# Side-chain preferences at a nanobody interface with 4-oxalocrotonate tautomerase

The target is 4-oxalocrotonate tautomerase, a bacterial enzyme. The site considered here consists of two helical stretches and a short adjoining loop, and it mixes hydrophobic side chains with polar and charged ones.

Target sequence: MPYLNIKVSGEPSQAICEDVARTLTSLTAELLGKKPELTAVVVESVPVGRWFIGGASLASKDTSSFYLEIKITCGTNTKQQKAEYIRAIFSAMEGLLGKQDEASYIVIHEVNADAWGYQGMTQEYRFIAASNSVGGKL

Starting nanobody (VHH) sequence: ELQLVESGGGLVQAGGSLTVSCAASGFKFKYLVTGWSRQAPGKERELVAYIDIFGETDYEDTVKGRFTISRDNAKNTLYLQMNSLKPEDTAMYYCARVEKNTKRLLYWGQGTQVTVSG

Structure prediction before any mutation:
């Protein structure tokens, strides 16, 4: 159900990208309660000369960064869950990618249930359909 | 802020066993790649073992089969069980955060001394 897009500076190996995707899927499931089988992760690499923090490239700073966007349905997670998620992701990315610039951002996009979906159905439609049977999924 | 505090070091006879432990505050070990490094007098610090967030482990060749890294997520504690200890294992043992792919240490605690007498 959630969609994740992560940009990683440099040229991470396929093995690193797989570890990143597995880690993001696992933490999203454990900390946000999202189904791993419906969690989509896209990993992109960005050359260090094309990424700027404080007006200086990562190449000139000799540092690394990442940027994570995650889309979830509004009202499905608490402020505390989101805070723990942001902290755990940053720590996990440091373990996989090395030291990251402090200006590495994680953005949680909360989307209205009628404005997104998977398999051709809105999350609102899925919520309504599941409410006609016990144990709806969000 | 992450703090790592090692304990359980001491004097042990060769062939003996010892468990060192590391308590963390500020973060949970279950979300970290962590391990144990050691530094003997006059030698470079070396990574002995690490464990990733999935519980997958790796060991330095000279300790394989003798040492076991583990963690207890409920107690937020990292362990190193050391068996069949040799005088060459004498070192300061550090709990550390590790970069998985390079095995570089991101940071570490104050250490606990392990001394193996022959």

Residues are numbered sequentially along each chain, with no antibody numbering scheme. All structures and effects on binding are computed by a predictive model rather than measured. Each mutant is made from, and compared with, the best design so far, called the baseline.

## The three binding loops across the helices

The first mutant carries F54Y in CDR2, where the binder's Phe54 lies against target Arg22, Thr23 and Ser26. It is a poorer predicted binder than the starting design. The tyrosine cannot be placed reliably, but since it differs only by a hydroxyl, the added polarity or length may be unwelcome here.

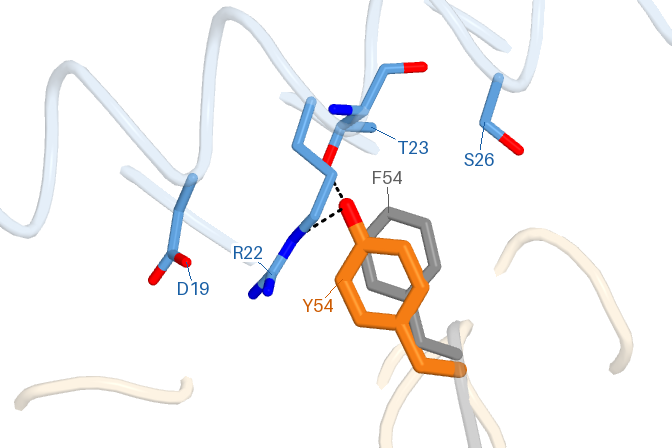
F54Y beside target Asp19, Arg22, Thr23 and Ser26, with the old side chain in gray, the new one in orange and target residues in blue. Only one of the repeated predictions is pictured each time, with dashes for its possible hydrogen bonds; a bond that most other predictions lack is treated as absent in the text.

In CDR1, Y31V replaces a tyrosine that rests on target Leu27, Leu31 and Ala88. The result is a poorer predicted binder, with an uncertain bound geometry. Valine is hydrophobic but probably too short to cover the patch that the ring spans.

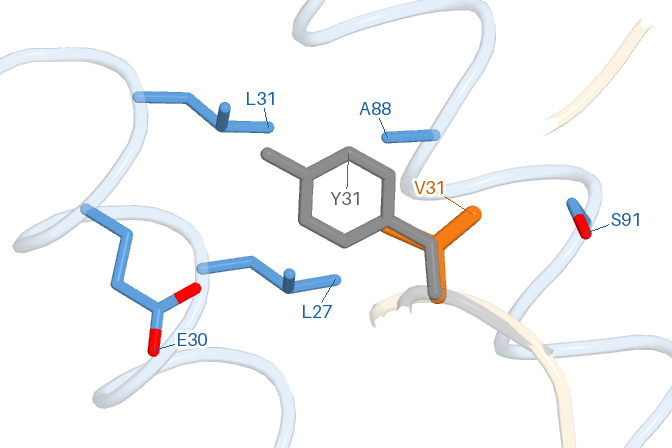
Y31V with target Leu27, Glu30, Leu31, Ala88 and Ser91.

K100L alters a CDR3 lysine that forms a salt bridge with target Asp19, lies near the like charge of Arg22 and shares a backbone hydrogen bond with Gly95. This mutant is a far poorer predicted binder. Its contacts are unresolved, but losing the salt bridge plausibly costs more than is gained by relieving repulsion.

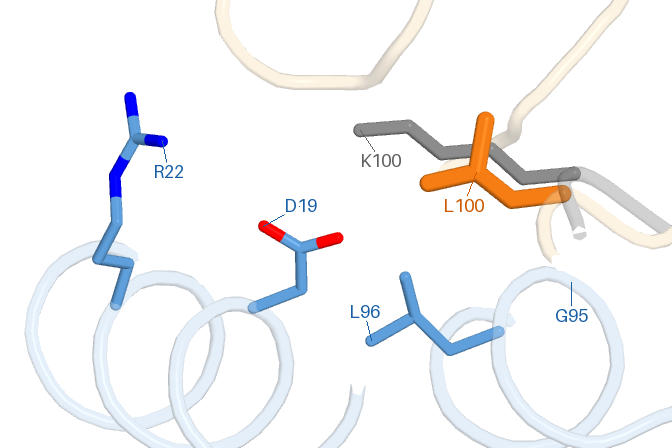
K100L with target Asp19, Arg22, Gly95 and Leu96.

V33E+E99Y changes two loops at once: Val33 in CDR1 touches target Gly95, and Glu99 in CDR3 lies along target Leu97 and Gly98. Together the substitutions give a much poorer predicted binder that the model cannot position with confidence. A partly buried charge at position 33 or crowding at position 99 could be responsible, and the two cannot be separated.

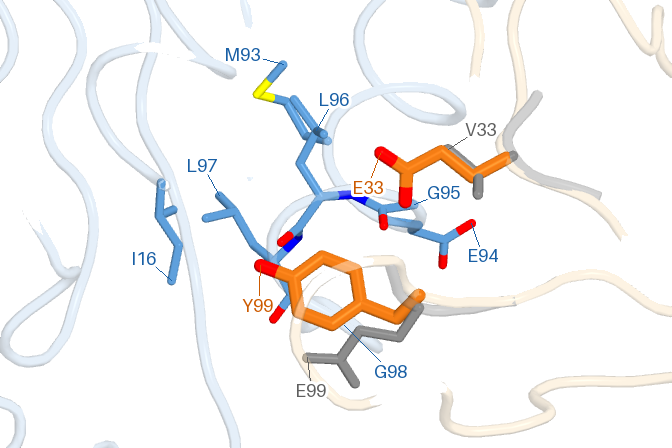
V33E+E99Y overlaid on the baseline pose, with target Ile16 and the stretch from Met93 to Gly98.

G26D+F54K replaces the binder's Gly26, a CDR1 residue that only grazes target Arg87, together with the ring that rests on target Arg22, Thr23 and Ser26. This pair also makes a far poorer predicted binder. No dependable structure emerges; a lysine beside target Arg22 may be repelled, although the aspartate could contribute too.

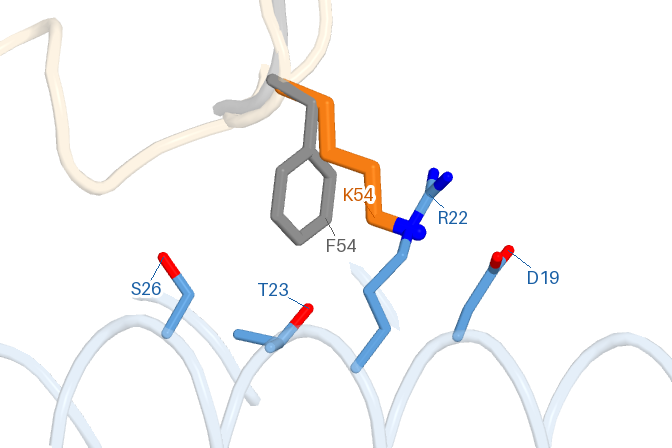
F54K overlaid on the baseline pose, with target Asp19, Arg22, Thr23 and Ser26.

E56W puts tryptophan in place of the CDR2 glutamate that forms a salt bridge with target Arg22. The mutant is a much poorer predicted binder, and its placement is unclear. The charge pair is likely to matter, and a large neutral ring apparently cannot stand in for it.

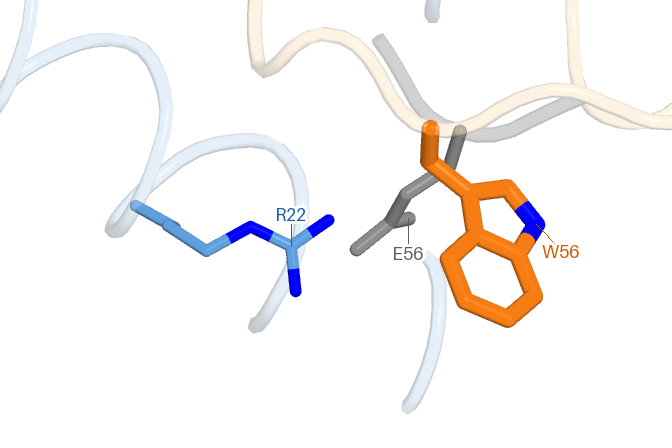
E56W with target Arg22.

Nearby in CDR2, D52Y replaces an aspartate in only marginal contact with target Arg22. A poorer predicted binder results, without a trustworthy pose. So slight a contact does not explain the loss, though the aspartate may support the loop's shape or complement the arginine's charge at a distance.

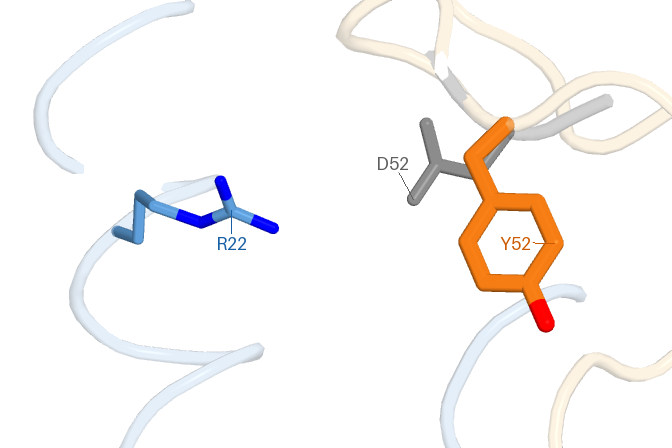
D52Y with target Arg22.

K100D reverses the charge of the binder lysine that pairs with target Asp19 and sits near Arg22 and Gly95. It yields a far poorer predicted binder whose contacts cannot be assigned. Both leucine and aspartate fare badly here, which suggests that a long, positive side chain reaching Asp19 is the useful feature. The starting design remains the baseline.

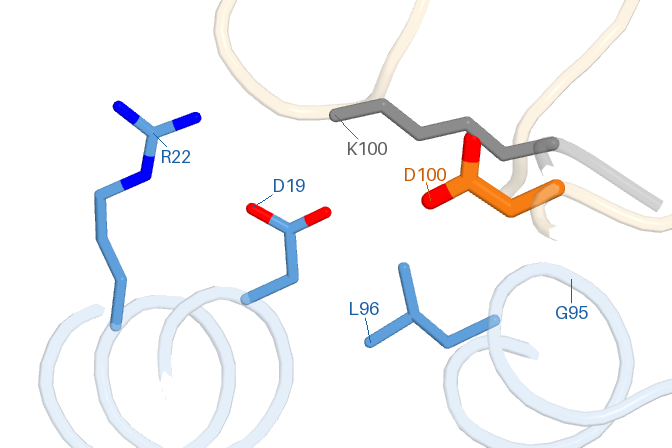
K100D overlaid on the baseline pose, with target Asp19, Arg22, Gly95 and Leu96.

## CDR1 and the neighbouring CDR2 contacts

G26Y+K30R combines two CDR1 substitutions, at the glycine that brushes target Arg87 and at a lysine that forms a salt bridge with target Glu30. The mutant is a far better predicted binder and becomes the baseline. The binder's Arg30 keeps the salt bridge and adds a hydrogen bond to target Ser26. Its Tyr26 still hardly meets Arg87, and its Phe27 loses contact with target Arg87 and Ser91. Arginine's broad guanidinium group can engage two partners, which may explain the gain, but neither substitution is tested alone.

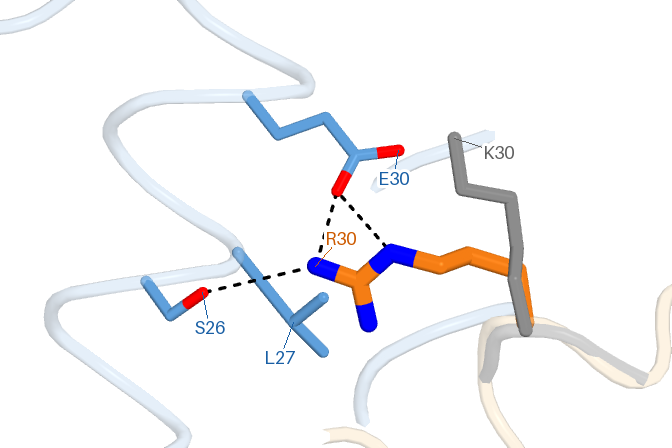
K30R with target Ser26, Leu27 and Glu30.

On this background, Y31K places lysine where the binder's tyrosine covers target Leu27, Leu31 and Ala88. It is a much poorer predicted binder, with no well-defined arrangement on the target. Taken with Y31V, this suggests that the patch needs a broad hydrophobic surface, which neither a short branch nor a flexible charged chain supplies.

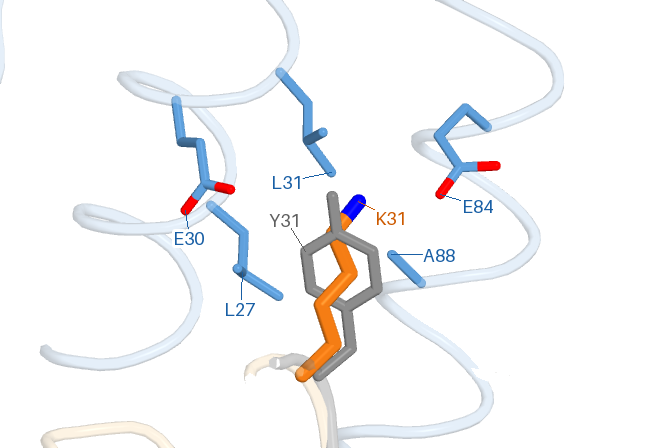
Y31K overlaid on the baseline pose, with target Leu27, Glu30, Leu31, Glu84 and Ala88.

I53N+F54I changes adjacent CDR2 residues: Ile53 touches target Thr23, while Phe54 meets target Arg22, Thr23 and Ser26. The outcome is a far poorer predicted binder, for which the new contacts are uncertain. Polar asparagine may weaken the packing, or β-branched isoleucine may fit badly in the ring's place; the pair does not distinguish these explanations.

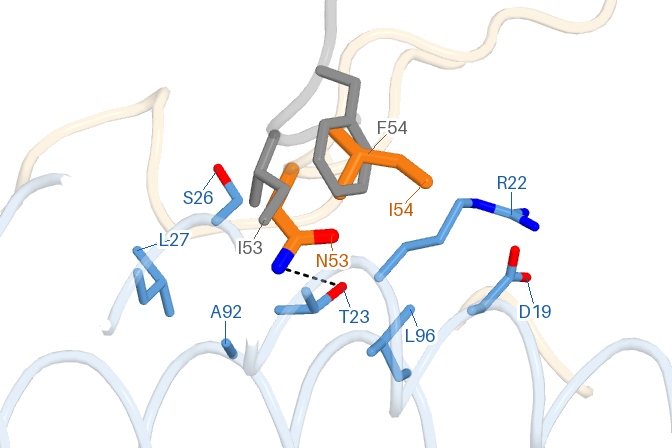
I53N+F54I with target Asp19, Arg22, Thr23, Ser26, Leu27, Ala92 and Leu96.

L32S exchanges a CDR1 leucine that scarcely reaches target Ser91 for serine. This gives a better predicted binder, and the substitution is carried forward. The new serine hydrogen-bonds to Ser91, as do the binder's Arg97 and the backbone of its Tyr31, which also gains a bond to the backbone of target Ala92. A small polar residue seems to let the loop settle against the helix.

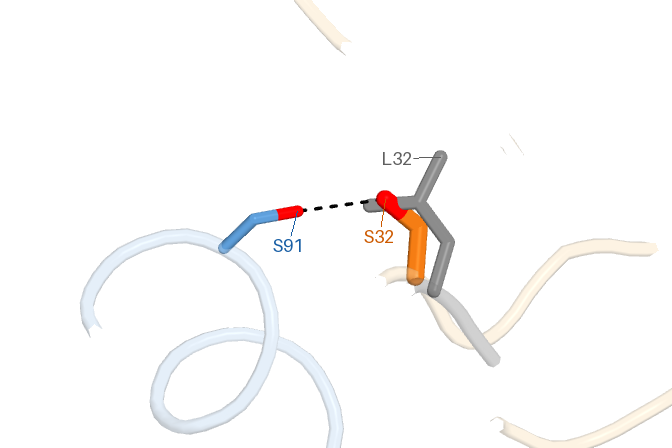
L32S with target Ser91.

F54L replaces the CDR2 ring, which in the current baseline contacts target Arg22 and Ser26. The mutant is about as good a predicted binder as the baseline, which keeps its phenylalanine. Leucine retains only the Arg22 contact, so a suitably shaped nonpolar side chain may matter more here than aromaticity.

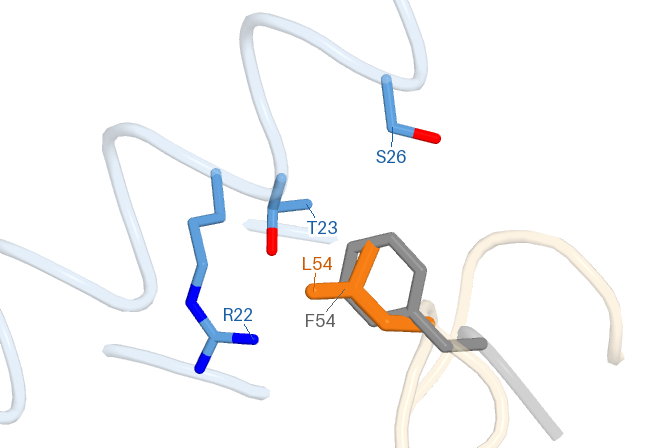
F54L with target Arg22, Thr23 and Ser26.

## CDR3 between the target loop and helix

E99L removes the charge from the binder residue lying against target Leu97 and Gly98. The mutant is a poorer predicted binder, so glutamate stays. Leucine keeps both contacts and adds target Leu96, which the binder's Lys100 now also touches, while its Arg97 gains a hydrogen bond to the backbone of target Ser91. However, the binder's Leu106 loses contact with target Glu94 and Lys99. The contacts do not clearly explain the result, although a shift in CDR3 may offset the added packing.

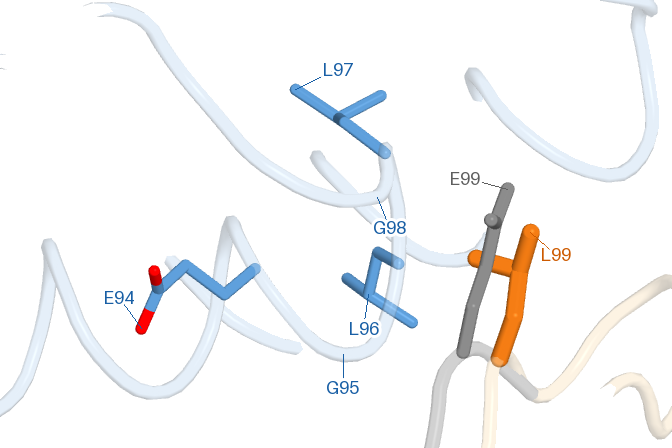
E99L with target Glu94, Gly95, Leu96, Leu97 and Gly98.

N101H introduces histidine where a CDR3 asparagine rests on target Ile16. A better predicted binder results, and it becomes the baseline. Histidine packs against target Ala15 as well as Ile16 and hydrogen-bonds to Asp19, although the binder's Leu106 no longer touches target Lys99. The imidazole probably suits this spot because it offers both a flat packing surface and a polar edge.

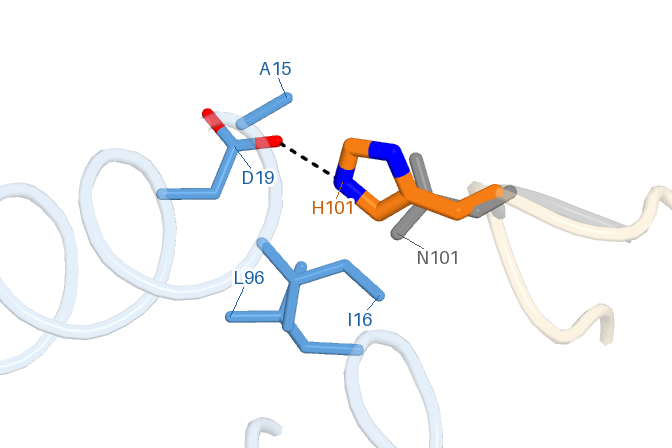
N101H with target Ala15, Ile16, Asp19 and Leu96.

## The interface as a whole

The best design carries G26Y+K30R+L32S+N101H and is a far better predicted binder than the starting nanobody, with a confidently modelled interface.

Its sequence is: ELQLVESGGGLVQAGGSLTVSCAASYFKFRYSVTGWSRQAPGKERELVAYIDIFGETDYEDTVKGRFTISRDNAKNTLYLQMNSLKPEDTAMYYCARVEKHTKRLLYWGQGTQVTVSG

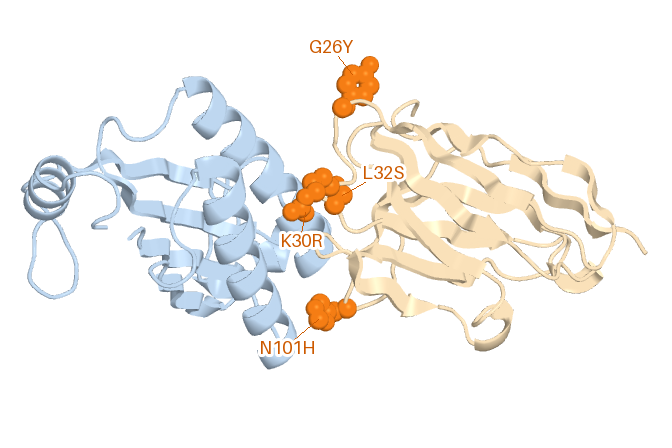
The final complex, with the target in pale blue, the binder in pale orange and side chains that differ from the start as orange spheres.

In CDR1, the predictions favor a large aromatic residue at position 31 over target Leu27, Leu31 and Ala88; in the final model this tyrosine also hydrogen-bonds to target Glu30. Nearby, the binder's Lys28 and Arg30 form salt bridges with target Glu84 and Glu30, respectively, though the preference for Arg30 is established only alongside Tyr26. Position 32 is best small and polar, facing target Ser91.

In CDR2, the favored pattern is nonpolar packing by Ile53 and by phenylalanine or leucine at position 54, with Glu56 paired to target Arg22. In CDR3, it is Lys100 and His101 converging on target Asp19, with Glu99 retained along the target loop and Arg97 engaging target Ser91 and Glu94.

The predictions argue against breaking the salt bridges at binder positions 56 and 100, making position 31 small or positively charged, and placing tyrosine at 52 or 54. They also give no general reward for hydrophobicity: leucine at position 99 adds packing yet makes a poorer predicted binder.